The starting design is a 122-residue nanobody modelled against a DUF2087 domain-containing protein from Dermabacter. All structures here are computed, and every effect on binding is a prediction drawn from them, not a measurement.

Target sequence: MTATAHARNTDPHTSHEAAATVKVTRNRLALLTFIKTSMPRQFTDKQLVAAYTKAQGRPGVPEQAESGIRTRRKELADANLLHNIGTVRNGRRPEQLWEVAA

Starting nanobody: QVQLQESGGGLVQAGGSLRLSCAASGTIDSNSVMGWYRQAPGKEREFVATIYTGGGTEYADSVKGRFTISRDNAKNTVYLQMNSLKPEDTAVYYCAVFQLGRGRYPSFDEYWGQGTQVTVSS

A model of the two together, with the target as the first chain:
Amino acid sequence: MTATAHARNTDPHTSHEAAATVKVTRNRLALLTFIKTSMPRQFTDKQLVAAYTKAQGRPGVPEQAESGIRTRRKELADANLLHNIGTVRNGRRPEQLWEVAA
Amino acid sequence: QVQLQESGGGLVQAGGSLRLSCAASGTIDSNSVMGWYRQAPGKEREFVATIYTGGGTEYADSVKGRFTISRDNAKNTVYLQMNSLKPEDTAVYYCAVFQLGRGRYPSFDEYWGQGTQVTVSS
């Protein structure tokens, strides 16, 4: 059957403000989906930023600045969608190691 | 496509409680985000609360400790328990669903309900 076309029921007088208030939610959802489909089971923020930046611009992978990616990852962890599972040493700084919760 | 139907709004005295429900029909992705937003007259629509399929939640600072969002994934229904209501909570409350479409050319889908009025009298 036809691909599901997205449907939008947008209140016209607030459509710009609604888009602005949901952009972070969309970027967070995009990052979570990317992690589940495209990252190894365990990963660091450096690995996530590198992989996402290489892929962004593709459908479903909107552009996000490096700081945005790190902020969205922190938000996902705060919501218990990602777990910190320790640190790894890759050079002079230890890096936090993350994985998808359950 | 997804259709959203809110219920549970009404008139309540300050300090009272209401429970909003939003039933979603259609296909809801396993990585969806459901939530509540509100808009008072003359103001911008503002975030209230969201919940992920996995159970993670986020709240606006103005409602933390008073409102609780929950989700029944089997029924594709999201709830907002609103306690200790204040006149400042008076607004139209909108249910929303955000999901990433599947297929070769996925897009972000954004669905909104028509809203339910909550009026908190002093």

Residues are numbered sequentially along each chain, without an antibody numbering scheme. The nanobody sits against a largely helical surface. In its CDR3, F98 rests on target V22 and T25, L100 on T33 and G60, and F108 on R26 and A30, while Y105 and P106 lie against P59 in a target loop. In CDR2, Y52 packs against target R28, L32 and L81, and E58 forms a salt bridge with R28. N31 of CDR1 hydrogen-bonds to target K36. From the framework, R45 pairs with target D11 and W112 touches V22. Each mutant is compared with the working design, the best one found up to that point.

For D109Y, the model expects binding to hold about level. D109, in CDR3, only grazes H6 in a target loop, and the tyrosine finds no lasting contact, although the pose shifts. Exchanging an acid for an aromatic ring seems to matter little here, where neither engages the target much. The starting design remains the working design.

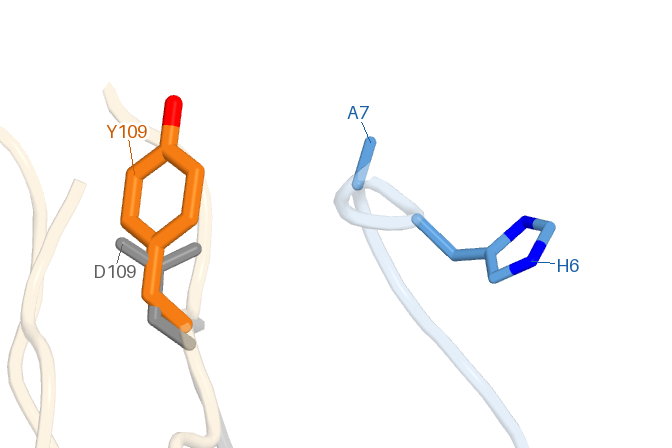
Close-up of D109Y with target H6 and A7, showing the old side chain in gray, the new one in orange and target residues in blue. In every panel, a dashed line is a polar contact in that particular model; the description keeps to bonds found in a majority of the models.

Variant L100Y is annotated as affinity-enhancing in the prediction. The CDR3 leucine packs on target T33 and G60, whereas the tyrosine keeps G60 and lies across the helical residues L29 and A30. A broad, flat ring plausibly covers this patch of small and nonpolar residues better than a branched side chain does. The pose also moves: binder N31 gains a hydrogen bond to target T33, framework E44 gains one to the backbone of target E17, and R45 settles on A18, while binder F108 gives up A30. Some of the benefit may come from this reseating. L100Y is carried forward.

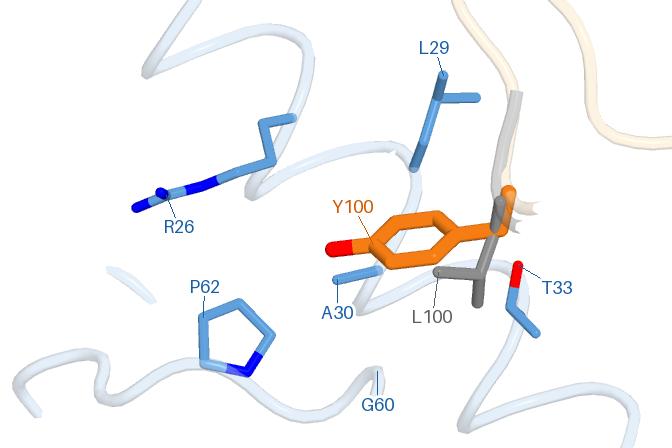
Close-up of L100Y with target R26, L29, A30, T33, G60 and P62.

When F108L is introduced, the predicted complex is much weaker. In the working design, F108 of CDR3 lies against target V22 and R26, both helical. With leucine the model cannot place the nanobody reliably, so there are no new contacts to read. Leucine is still hydrophobic, but in this setting it may not make up for a ring that can cover both a valine and the long stem of an arginine. F108 stays.

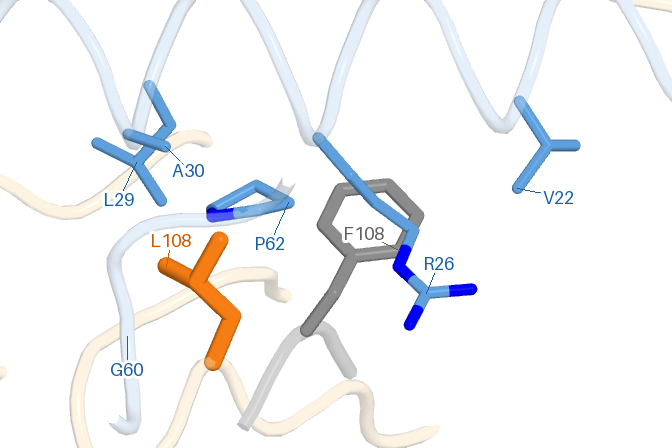
Close-up of F108L with target V22, R26, L29, A30, G60 and P62.

With E110D in place, the binder is predicted to fall far short of the working design. E110, in CDR3, makes only glancing contact with target V22, yet the mutant has no trustworthy pose. The replacement keeps the charge and shortens the side chain by one methylene. The contacts do not explain so large an effect; a change in the shape of CDR3 is one possibility. E110 is retained.

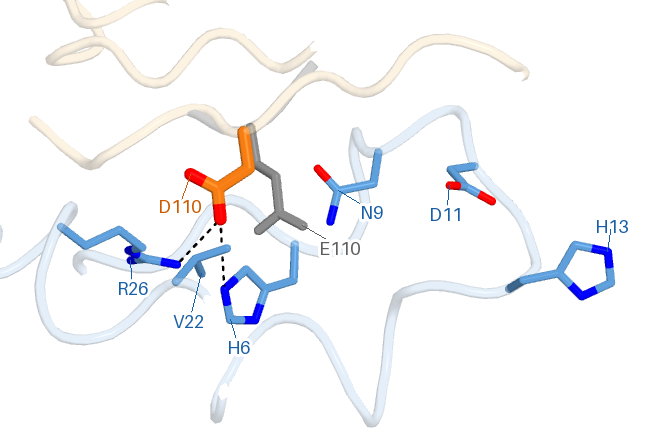
Close-up of E110D with target H6, N9, D11, H13, V22 and R26.

For F108Q, the model expects binding to fall sharply. The phenylalanine's packing on target V22 and R26 gives way to an uncertain docking arrangement. Glutamine has some reach, but its polar amide is probably a poor substitute for a nonpolar face against the valine. The working design is unchanged.

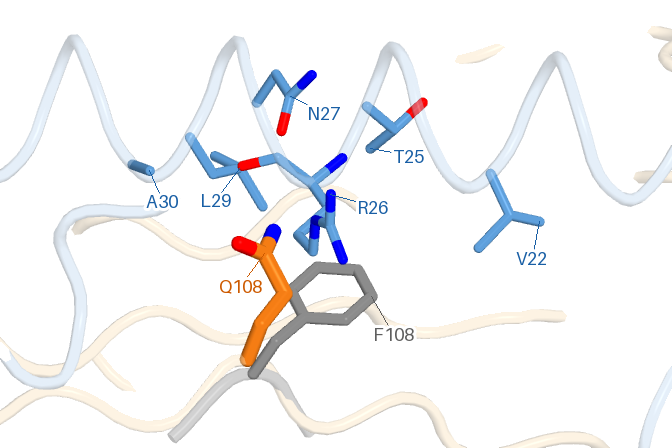
Close-up of F108Q, laid onto the earlier design's pose, with target V22, T25, R26, N27, L29 and A30.

Variant Y105R is annotated as roughly preserving predicted affinity. The CDR3 tyrosine rests on target P59, a common pairing of aromatic and proline rings, and the arginine hardly reaches it. As the pose shifts, binder Y52 picks up packing on target L32 and binder N31 loses its hydrogen bond to T33. Either the proline contact contributes little or these changes offset one another. With no advantage to the mutant, Y105 stays.

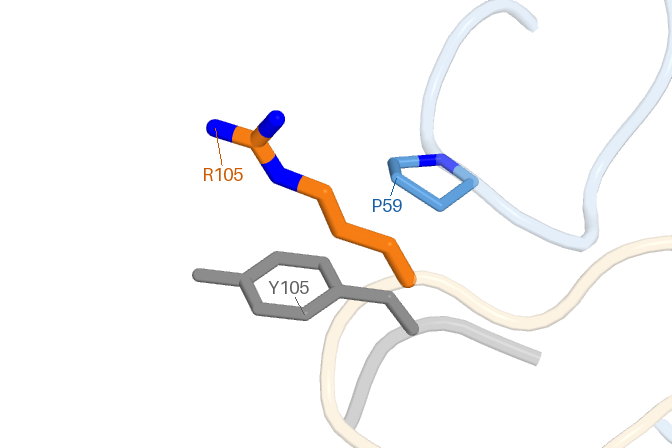
Close-up of Y105R with target P59.

When G56Q is introduced, the modelled complex is weaker. G56, in CDR2, just brushes target A79, and the glutamine extends to pack on L81. That added contact comes with a changed pose. Binder Y37 gains a hydrogen bond to target T25 and F108 gains L29, but F108 leaves V22, Y52 leaves L29, and E44 loses its bond to the E17 backbone. The larger side chain may displace the nanobody, or the loop may need glycine's backbone freedom. A new contact at the replaced residue does not guarantee a better interface, and G56 is kept.

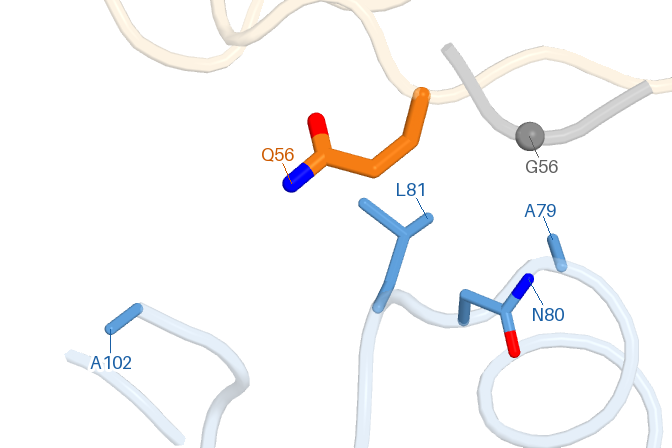
Close-up of G56Q with target A79, N80, L81 and A102.

With F98T in place, the binder is expected to underperform the working design by a wide margin. F98, in CDR3, covers target V22 and T25, which lie about a helical turn apart. The threonine mutant yields no dependable pose. A short, partly polar side chain probably cannot span these residues and leaves nonpolar surface uncovered. F98 remains.

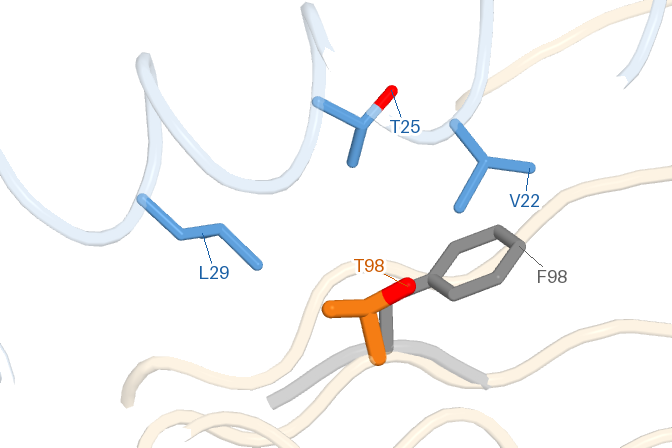
Close-up of F98T, laid onto the earlier design's pose, with target V22, T25 and L29.

For Y52H, the model expects binding to rise. In the working design, this CDR2 tyrosine hydrogen-bonds to target R28 and packs on L29 and L81. Histidine preserves the hydrogen bond and the L81 contact, and exchanges L29 for packing on R28 and A79. The smaller ring can still accept a hydrogen bond from arginine when neutral, and it may fit this spot more closely.

The pose adjusts as well. Binder V33 meets target T25, and framework Y37 packs on A18 and hydrogen-bonds to T21. Binder R45 leaves A18, and E44 loses its bond to the backbone of target E17 but also escapes the nearby negative charge of that residue. The gain may therefore be spread across the interface. The working design becomes L100Y/Y52H.

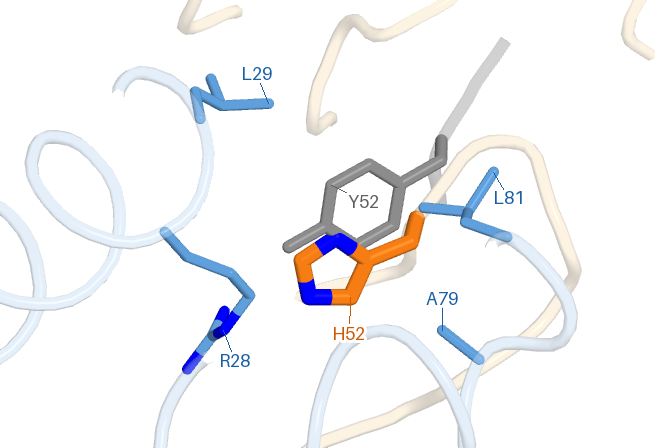
Close-up of Y52H with target R28, L29, A79 and L81.

Variant F108L, made on this new background, is annotated as approximately affinity-preserving by the model. Where phenylalanine packs on target V22 and R26, leucine packs on R26 and L29 and hydrogen-bonds to R26 through its backbone. In the shifted pose, binder Y37 bonds to target T25 in place of its contacts with T21 and A18, E58 packs on R28, F98 reaches R26, and V33 loses T25. Leucine thus seems tolerable when the interface can rearrange around it, which the earlier background apparently did not allow. It brings no clear gain, so F108 stays.

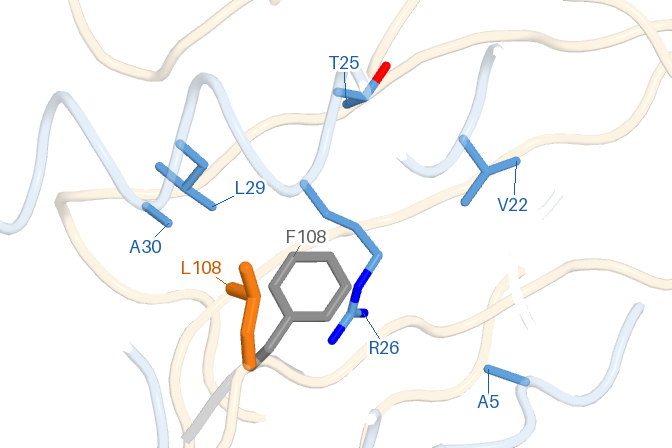
Close-up of F108L with target A5, V22, T25, R26, L29 and A30.

When D109Y is introduced into L100Y/Y52H, the complex is predicted to be tighter. Neither the aspartate nor the tyrosine holds a stable contact with the target. The difference appears nearby in CDR3, where P106 now packs on target G60. An indirect effect on how the loop sits is plausible, but the contacts do not establish the cause. Since the same replacement made no real difference in the starting design, its value appears to depend on the earlier changes. The working design is now L100Y/Y52H/D109Y.

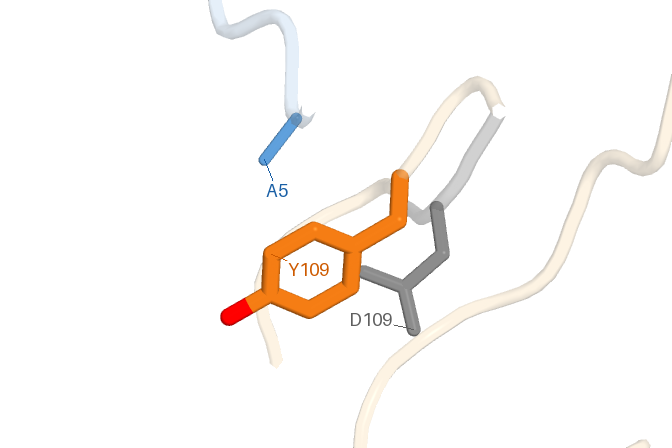
Close-up of D109Y with target A5.

With F98R in place, the binder is predicted to do far worse than the working design. The ring that covers target V22 and T25 is gone, and the model settles on no convincing pose. Arginine is large, but it is flexible and its charge is costly to bury against a valine. Taken with F98T, this suggests that the position needs a nonpolar surface and that length alone is not enough. F98 is kept.

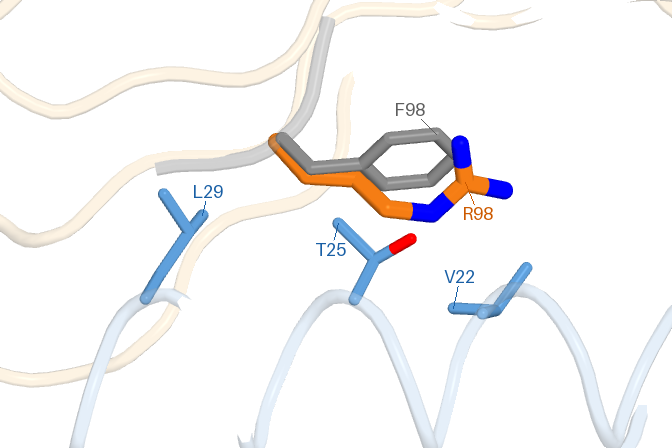
Close-up of F98R, laid onto the earlier design's pose, with target V22, T25 and L29.

For F108D, the model expects a steep drop in binding. F108 still packs on target V22 and R26 in the working design, and the aspartate mutant cannot be docked with confidence. An acid could in principle pair with R26, but the existing contact is one of packing, and a short carboxylate probably replaces little of it. The replacement is not adopted.

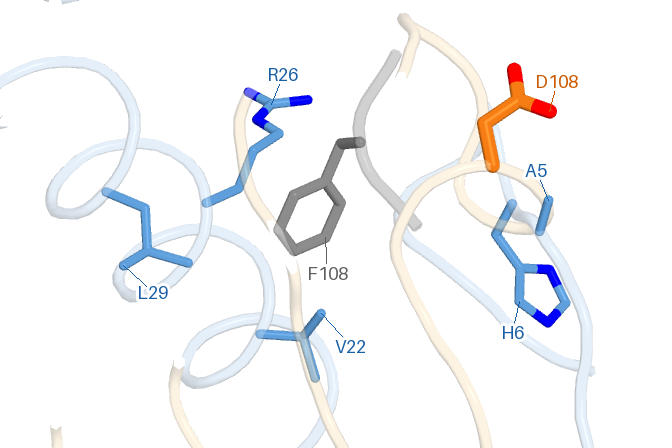
Close-up of F108D, laid onto the earlier design's pose, with target A5, H6, V22, R26 and L29.

Variant F108L, now made alongside Y109, is annotated as strongly lowering predicted affinity. No reliable pose succeeds the one in which phenylalanine lies on target V22 and R26. The only sequence difference from the background that tolerated leucine is the neighboring D109Y, which suggests that these adjacent CDR3 positions are coupled. The working design keeps F108.

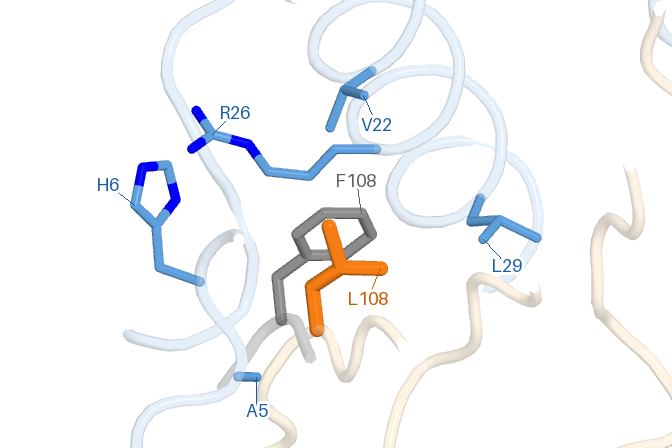
Close-up of F108L with target A5, H6, V22, R26 and L29.

When F108E is introduced, the computed complex is far weaker. Again the packing on target V22 and R26 is replaced by no well-defined arrangement. Glutamate reaches farther than aspartate and is opposite in charge to R26, yet it fares poorly, as neutral glutamine did earlier. The likely common problem is the loss of nonpolar surface. F108 stays.

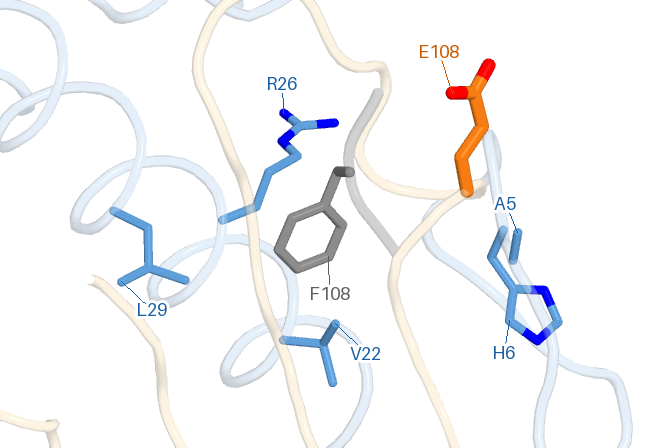
Close-up of F108E, laid onto the earlier design's pose, with target A5, H6, V22, R26 and L29.

With Y100L in place, the binder is expected to trail the working design badly. By now Y100 packs on target R26, L29, A30 and G60 and hydrogen-bonds to the R26 backbone. The original leucine touches only A30 and T33, and it has no hydroxyl to offer. Farther away, binder N31 loses its packing on target L32, and R45 loses its backbone-to-backbone hydrogen bonds with H13 and S15. The reversion supports the idea that tyrosine both fills its own site and helps seat the whole nanobody. Y100 is retained.

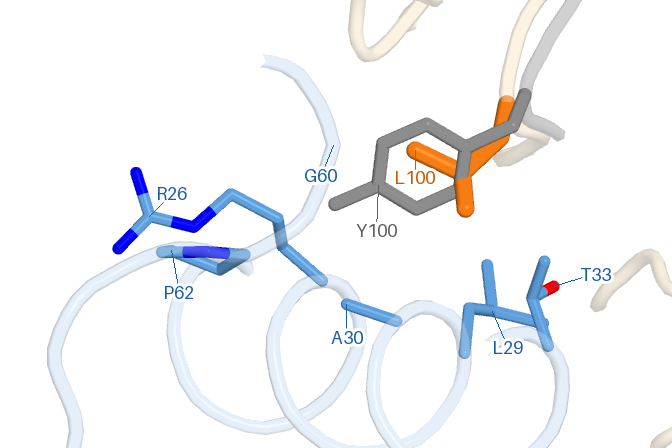
Close-up of Y100L with target R26, L29, A30, T33, G60 and P62.

The best design overall is Y52H/L100Y/D109Y, which has a confidently modelled interface and is predicted to bind far better than the starting nanobody.

Final nanobody: QVQLQESGGGLVQAGGSLRLSCAASGTIDSNSVMGWYRQAPGKEREFVATIHTGGGTEYADSVKGRFTISRDNAKNTVYLQMNSLKPEDTAVYYCAVFQYGRGRYPSFYEYWGQGTQVTVSS

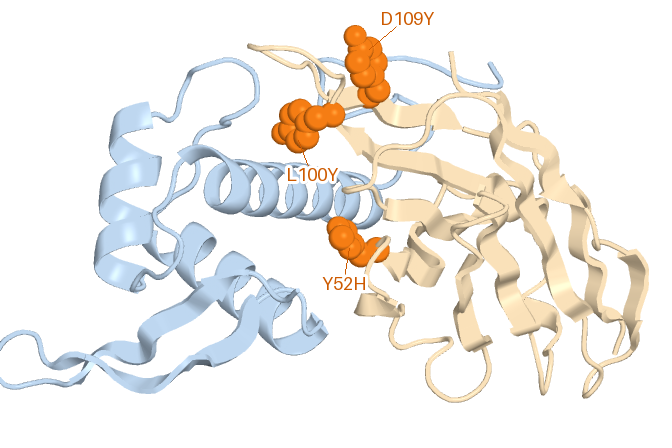
The whole final complex, with the target in pale blue, the binder in pale orange and the side chains that differ from the start as orange spheres.

The predictions favor a binder that lays aromatic rings on the target's helical surface from V22 to A30. That means phenylalanine at binder position 98 over V22 and T25, phenylalanine at 108 over V22 and R26, and tyrosine at 100, which bridges R26, L29 and A30 to G60 and hydrogen-bonds to the target backbone. At 52 they prefer the compact ring of histidine, which in the final model packs on target L81. At 109 they favor tyrosine once Y100 and H52 are present, although it makes no steady contact.

Around this core lie contacts whose binder residues were never varied. E58 forms a salt bridge with target R28, N31 hydrogen-bonds to T33 and the L29 backbone, and P106 pairs its backbone with G60. In the framework, Y37 engages target A18, T21 and V22, and the backbone of R45 pairs with H13 and S15.

The predictions argue against polar or charged replacements at binder positions 98 and 108, even acids beside target R26. Leucine is disfavored at 100 and at best neutral at 108. Glycine is preferred to glutamine at 56, and glutamate to aspartate at 110, while 105 tolerates arginine without benefit. Because the same replacement can fare differently on different backgrounds, each is best judged in the design that will carry it.